Researcher: The target is the bacterial small ribosomal subunit protein bS16: MAVVIRLARGGKKKVPFYRIVAADKRFCRDGRFLEVVGTYDPMTEKAVVKKDAAEKWIKTGARVTDTVKKLFTKQGVSLATAAK

The starting design is a minibinder of 93 residues: GEVTEEEFNVTFTFEVDGVTYEATADIEVKRLRMSDEDDEAEEYIYVFYTDRPYSEEAADAVERGLVPEIERIREEVGDESEDEYGFDIVFNQ

Here is the predicted structure of the unmutated complex.
């Protein structure tokens, strides 16, 4: 299983809203996320991140998309993977 | 910021218990851009809007049926991103 932390668009066509999710990158449908670790509002550009949850996935080797990396950096989330 | 880059309507098929069904989906290709002082990040997000299937089995089948359409659309819009792109299915109520 290849886990990615990415933005997942929710809401309706005219109401943009994103969740920050840890998901198997093969699955895309609503409700197939492994864990929701935050939210992002593209209108205000504000994000809320559950830092402990996000860092848990990162330490286990989850990939992080470039846009989420920027959000995590602003929120002080560590991008370090687990020490070997 | 989010912008809608393109919109498509597609017809696709899915299979449940050996029975093939046809359905349509509206697809929005979103371009999401974020920047800071040093650089800019962009990604494509593909959002599919289609009718909610009768069961979870049918929902899984719909997801599988849309995979070929994703790849075709990615090529059409010139999306060269790595496997870490995301796409979402939003079932209509």
């Amino acid at each position: 299983m290849a886990v990615v932390i990415r933005l997942a668009r929710g809401g309706k066509k005219k109401v943009p809203f994103y969740r920050i999710v840890a998901a198997d990158k093969r699955f895309c449908r609503d409700g197939r996320f492994l864990e929701v670790v935050g939210t992002y509002d593209p209108m205000t550009e504000k994000a809320v991140v559950k830092k402990d949850a996000a860092e848990k996935w990162i330490k286990t080797g989850a990939r992080v998309t470039d846009t989420v990396k920027k959000l995590f950096t602003k929120q002080g989330v560590s991008l370090a993977t687990a020490a070997k | 910021g989010e912008v809608t880059e393109e919109e498509f309507n597609v017809t696709f098929t899915f299979e449940v218990d050996g029975v093939t069904y046809e359905a349509t989906a509206d697809i929005e290709v979103k371009r999401l851009r974020m920047s800071d002082e040093d650089d800019e990040a962009e990604e494509y997000i593909y959002v599919f809007y289609t009718d909610r299937p009768y069961s979870e089995e049918a929902a899984d089948a719909v997801e599988r049926g849309l995979v070929p359409e994703i790849e075709r659309i990615r090529e059409e819009v010139g999306d060269e991103s790595e496997d870490e792109y995301g796409f979402d299915i939003v079932f209509n109520q």

How does it sit on the target?

Modeller: All structures and binding effects here are computed estimates, untested by experiment. The binder lays its strands across a largely basic surface. Its L32, M34 and I45 cover a hydrophobic patch including target L7, Y18, Y40 and L71, while its fourth strand runs beside target C28 and D30. Acidic residues on the binder's first helix face target R29 and R32, and other acids pair with target R6, R9, K13, R63 and K70.

Researcher: Taking that as the parent sequence, what does E2F+S35D do?

Modeller: It is predicted to destabilize the complex. Binder E2, in the first strand, forms a salt bridge with target R9 and a hydrogen bond to target Y18, while S35 in the second strand has no lasting contact. Phenylalanine cannot make those polar interactions, but the mutant cannot be placed reliably, so neither substitution can be singled out.

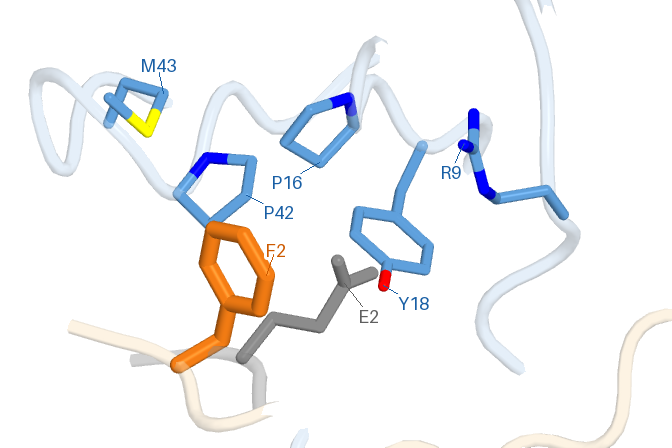
E2F near target R9, Y18 and P42, with the old side chain gray, the new one orange and target residues blue. Each close-up shows one of several predicted models, with close polar atoms joined by dashes; some don't hold up in repeat predictions, and the text doesn't count them.

Researcher: What about E7D+F87V?

Modeller: The calculation favors it, and it becomes the parent sequence. In the binder's fourth strand, F87 rests against target C28, whereas V87 meets target F27 and hydrogen-bonds to C28 backbone to backbone. Valine suits strands and may help these two pair. Binder position 7, in the first strand, holds no steady contact either way, though its share cannot be separated. Binder E28 also gains a salt bridge with target R9.

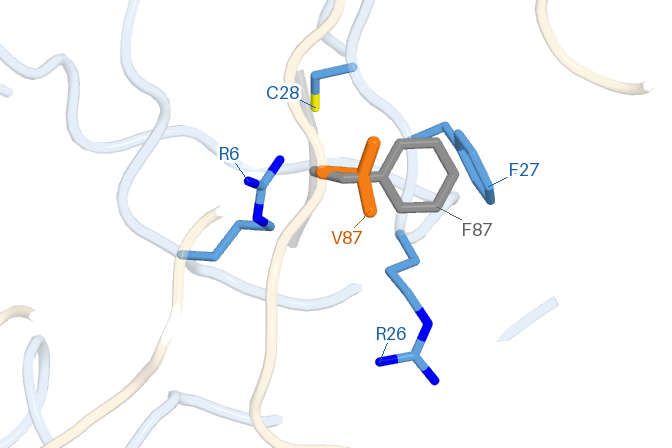
F87V beside target R26, F27 and C28.

Researcher: How does I45D+D88W fare?

Modeller: It is strongly disfavored by the calculation. Binder I45, in the third strand, covers target L7 and Y18, and D88, in the fourth, pairs with target R6. The mutant has no dependable pose. Putting a charge on a hydrophobic patch could be costly, as could exchanging a paired acid for a bulky ring.

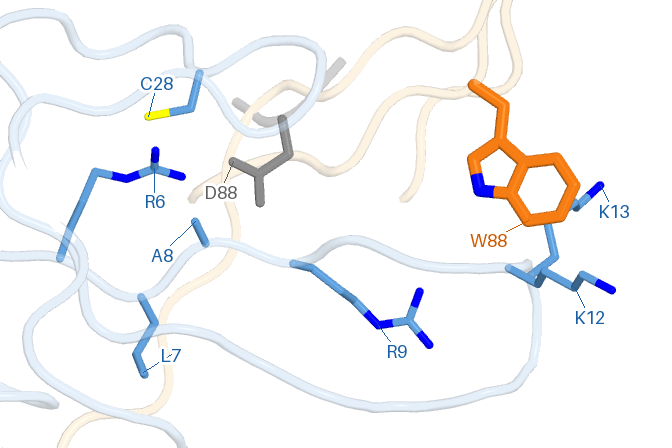
D88W laid onto the earlier design's pose, near target R6, A8 and R9.

Researcher: And V90I, in the fourth strand?

Modeller: Predicted stability is essentially unchanged, so V90 stays. The contact shifts from target G10 to G11, and binder Y49 loses its hydrogen bond to target R9. These glycines probably offer little surface for an extra carbon to bury.

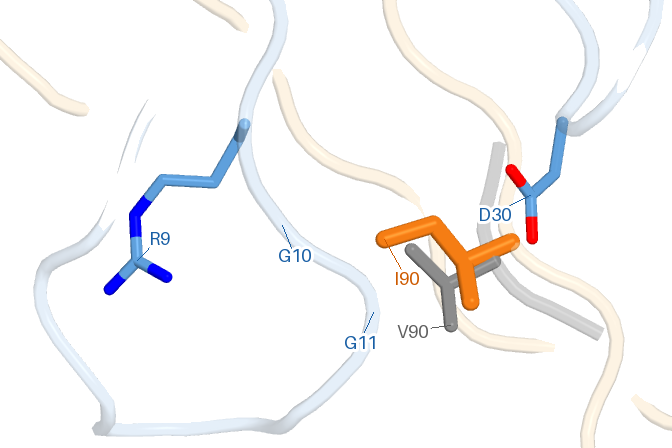
V90I beside target G10 and G11.

Researcher: What happens with V87Y?

Modeller: This mutant is predicted to destabilize the complex. Tyrosine leans on target C28 but gives up valine's backbone bond there and its contact with target F27. Binder E2 also leaves target R9 and Y18. Tyrosine sits much as phenylalanine does, suggesting that an aromatic ring here hinders strand pairing.

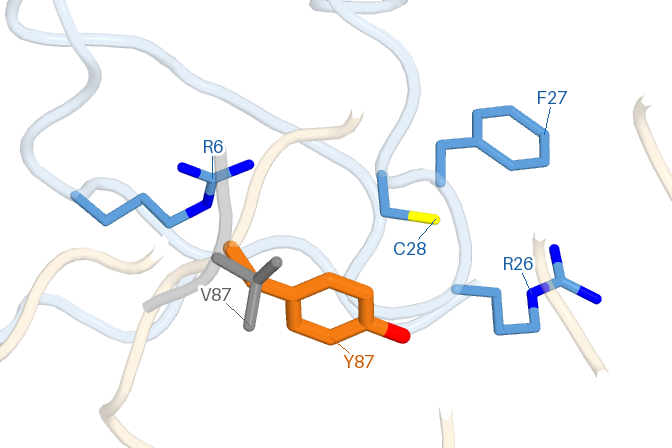
V87Y with target F27 and C28.

Researcher: What does K30T do in the second strand?

Modeller: It is predicted to stabilize the complex and is carried forward. Binder K30 holds a positive charge close to target R9, while threonine is neutral and lies against target Y18. Relief of repulsion is the likely reason. The binder's N-terminus also rearranges: G1 and V3 engage target P42 as E2 releases target R9 and Y18.

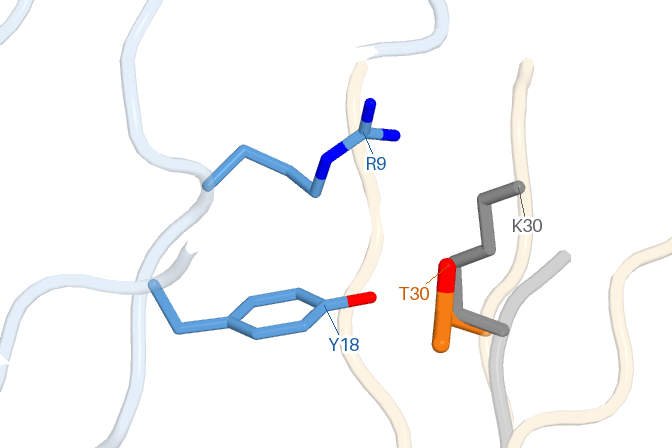
K30T near target R9 and Y18.

Researcher: And Y49N, in the third strand?

Modeller: The calculation is indifferent, and Y49 is retained. The tyrosine lies against target K13, whereas asparagine finds no regular partner. Binder D7 picks up a salt bridge to that lysine, which may compensate.

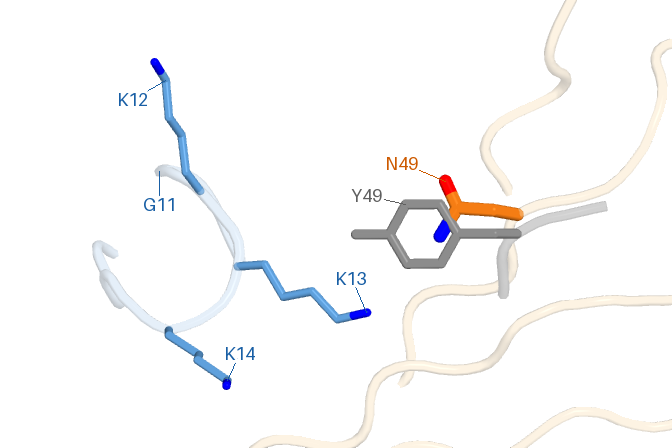
Y49N by the target loop from G11 to K14.

Researcher: How about A41L+A59Q?

Modeller: The pair is predicted to destabilize the complex substantially. Both positions keep their neighbours: target D66, T67 and K70 for binder residue 41 in the third strand, and target R29 for residue 59 in the first helix. Elsewhere, binder L32 loses target L7 and binder R52 loses its salt bridge to target D30. Larger side chains may push the surfaces apart, though either substitution could be responsible.

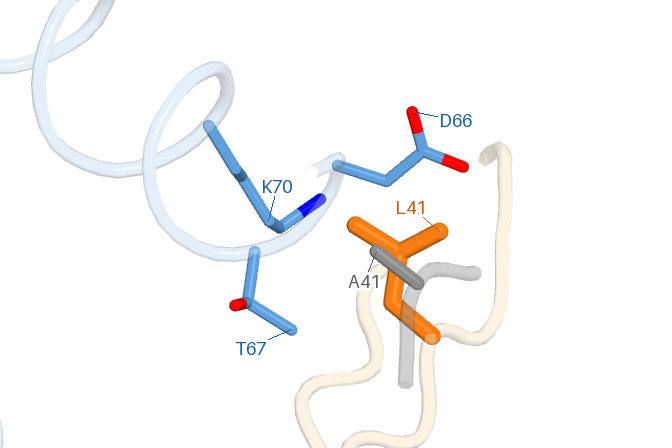
A41L against target D66, T67 and K70.

Researcher: What is the effect of F48I, in the third strand?

Modeller: It is favored by the calculation and joins the parent sequence. Phenylalanine has no persistent target contact, and isoleucine only grazes target F27, so the contacts do not explain the gain.

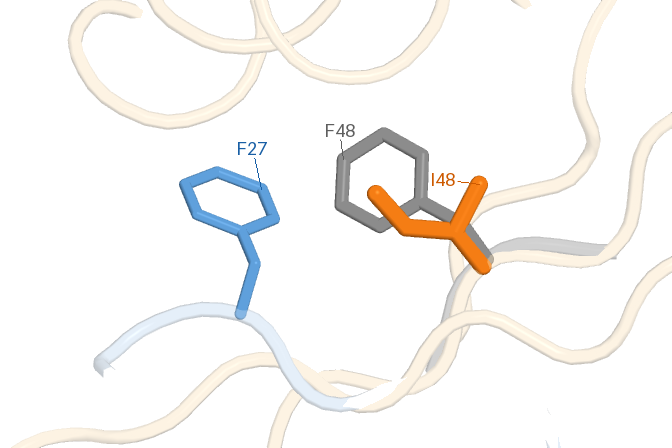
F48I near target F27.

Researcher: And D88E?

Modeller: The calculation disfavors it. Binder D88 forms a salt bridge with target R6 and touches target F33. Glutamate loses both and instead hydrogen-bonds to the backbone of target G31. The charge is the same, so the extra methylene probably carries the carboxylate out of position.

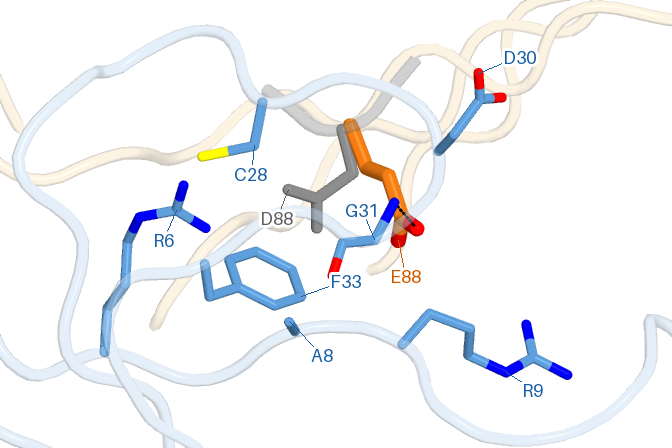
D88E among target R6, G31 and F33.

Researcher: What comes of R52G+E63F?

Modeller: A large destabilization is predicted. Glycine removes the salt bridge from binder loop residue R52 to target D30. In the binder's first helix, F63 still touches target F27 and adds R26, but cannot replace glutamate's salt bridge to target R29. Losing these charge pairs plausibly outweighs the new packing, although their separate costs are unknown.

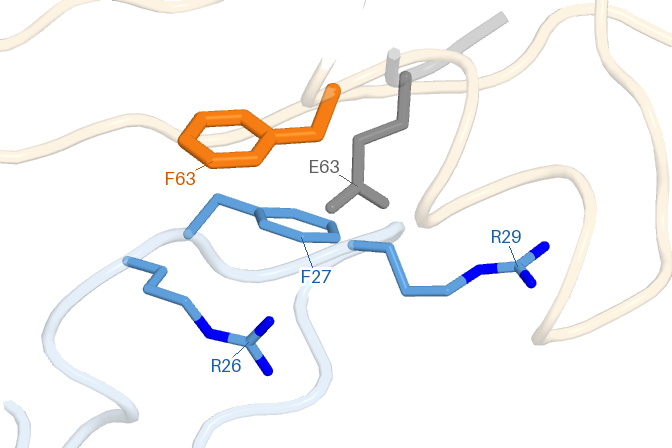
E63F with target R26, F27 and R29.

Researcher: How does E43N+I89R compare with the parent sequence?

Modeller: It is heavily disfavored by the calculation. Binder E43, in the third strand, hydrogen-bonds to target T65, T67 and the backbone of L7, and the shorter asparagine keeps none of those bonds. In the fourth strand, R89 loses isoleucine's contact with target F27 and its backbone bond to target D30, and brings positive charge to a basic region. Both changes may contribute.

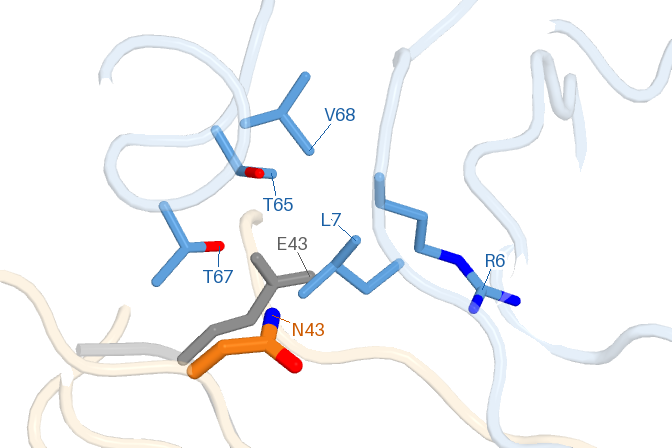
E43N near target L7, T65 and T67.

Researcher: What about V67Q, in the first helix?

Modeller: It makes no appreciable difference to the prediction, and V67 stays. Either side chain lies against target F27, so that contact seems to tolerate a polar residue. A new salt bridge between binder D83 and target R26 brings no evident net gain.

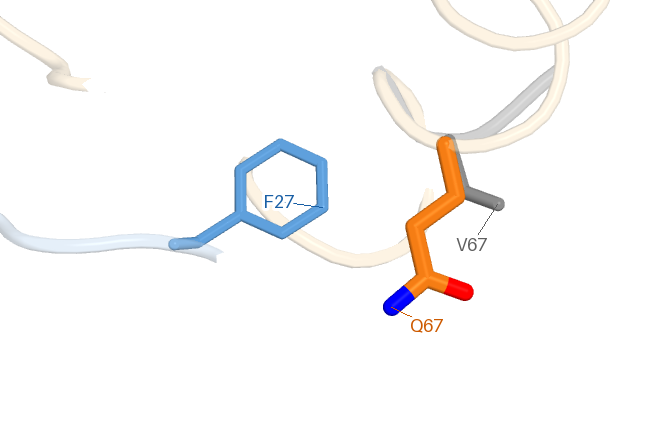
V67Q beside target F27.

Researcher: And I89M?

Modeller: The calculation rates it about level with the parent sequence, which keeps I89. Methionine preserves the contact with target F27 and the backbone bonds to target C28 and D30. It also reaches target R29, while binder F91 loses its backbone bond to D30. Another hydrophobic side chain apparently serves here.

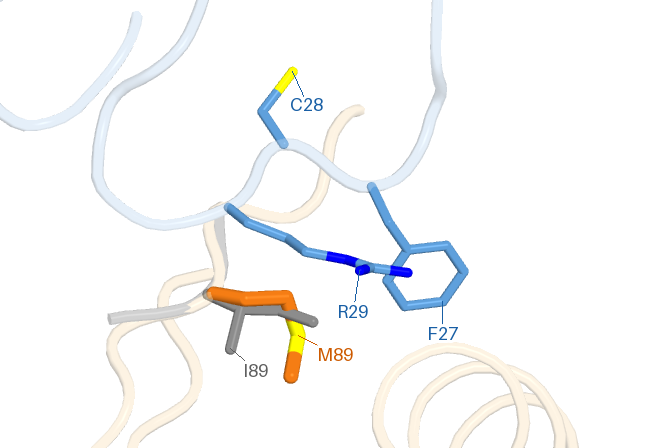
I89M along target F27, C28 and R29.

Researcher: What does Y49N do now that F48I is present?

Modeller: Again the predicted effect is neutral, and it is not adopted. Binder Y49 now only brushes target K13, and asparagine makes no stable contact, so there seems little to lose at this position.

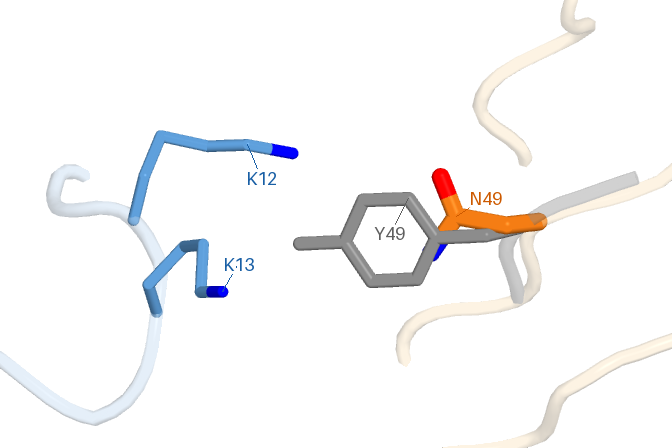
Y49N near target K12 and K13.

Researcher: How does G1K+E43N fare?

Modeller: It is predicted to destabilize the complex. At the binder's N-terminus, lysine gains a salt bridge with target E45 but loses glycine's backbone bonds to target Y40, P42 and E45. Binder N43 hydrogen-bonds to target T67 but no longer reaches L7 or T65. Both mutants containing E43N are disfavored, which suggests that glutamate's reach matters, though neither isolates it.

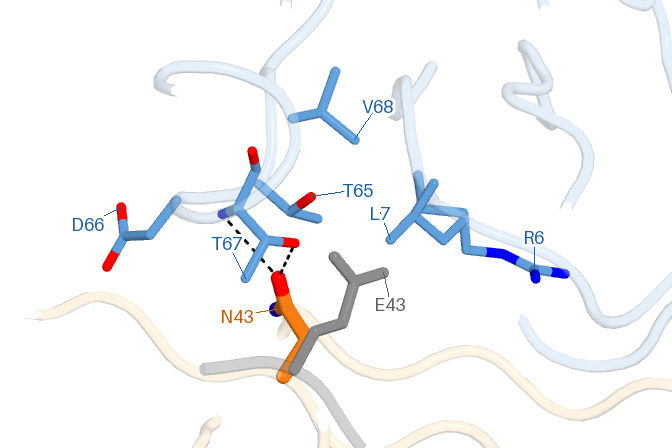
E43N with target L7, T65, D66 and T67.

Researcher: And E28I+E84D?

Modeller: Computed stability stays about the same, and neither is kept. In the binder's second strand, isoleucine drops E28's salt bridge with target R9 and its contact with target K13. Binder loop residue 84 still pairs with target R63, but as aspartate it sits near the like charge of target D66. The E28 bridge appears dispensable, unless the two changes offset each other.

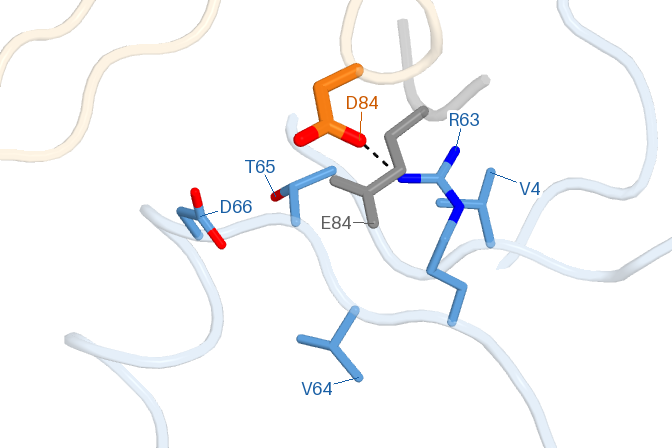
E84D near target R63, T65 and D66.

Researcher: What does F91I do in the fourth strand?

Modeller: It is predicted to destabilize the complex greatly. Binder F91 lies against target R29 and makes a backbone hydrogen bond to target D30, whereas isoleucine scarcely reaches D30. Binder R52, Y85 and D88 also lose contacts with target D30, R26 and F33, respectively. A flat ring packs well against arginine and may brace this whole edge of the interface.

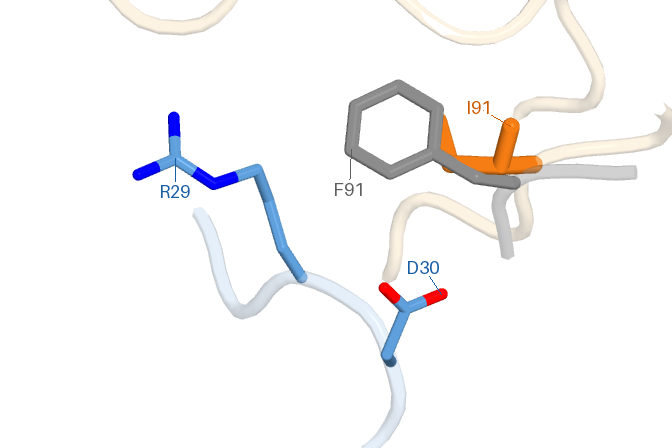
F91I beside target R29 and D30.

Researcher: What about E28L+A59W?

Modeller: This mutant is disfavored by the calculation. Binder L28 touches target R9 without the salt bridge, and W59 presses against target R29, which alanine hardly meets. Meanwhile, binder M34 and I45 lose target Y40 and Y18. Since E28I+E84D tolerates losing the same bridge, bulk at position 59 is a plausible cause, but it is not isolated.

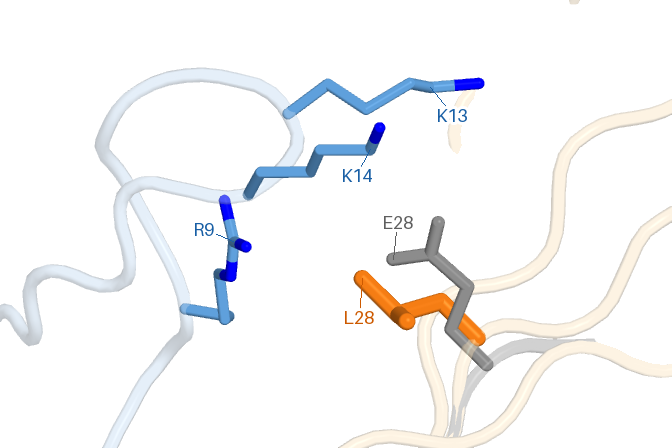
E28L near target R9, K13 and K14.

Researcher: Which design comes out best overall?

Modeller: The one carrying E7D+K30T+F48I+F87V, which the calculation strongly favors over the start and places with confidence: GEVTEEDFNVTFTFEVDGVTYEATADIEVTRLRMSDEDDEAEEYIYVIYTDRPYSEEAADAVERGLVPEIERIREEVGDESEDEYGVDIVFNQ

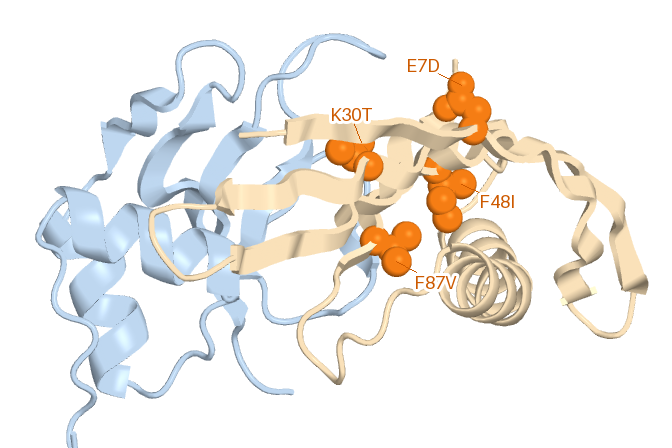
The whole final complex, with the target pale blue, the binder pale orange and side chains that differ from the start as orange spheres.

Researcher: So what does this target want from a binder?

Modeller: The predictions favor a binder strand paired with the target backbone from R26 to D30. That strand does best with valine at 87, the short acid D88 for target R6, isoleucine or methionine at 89 against target F27, and phenylalanine at 91 against target R29. On the other side, the favored design covers target L7, Y18 and Y40 with hydrophobic L32, M34 and I45, and its E43 hydrogen-bonds to target T65 and T67. Neutral threonine is preferred to lysine at binder position 30, near target R9, and isoleucine to phenylalanine at 48, for reasons the contacts leave open. Binder positions 49, 67 and 90 tolerate the alternatives tried.

The predictions argue against an aromatic residue at binder position 87, a longer acid at 88 and losing the ring at 91. Less certainly, because the evidence comes from paired substitutions, they favor keeping binder residues 41 and 59 small, 43 a glutamate and 45 uncharged, and preserving the salt bridges from binder R52 and E63 to target D30 and R29.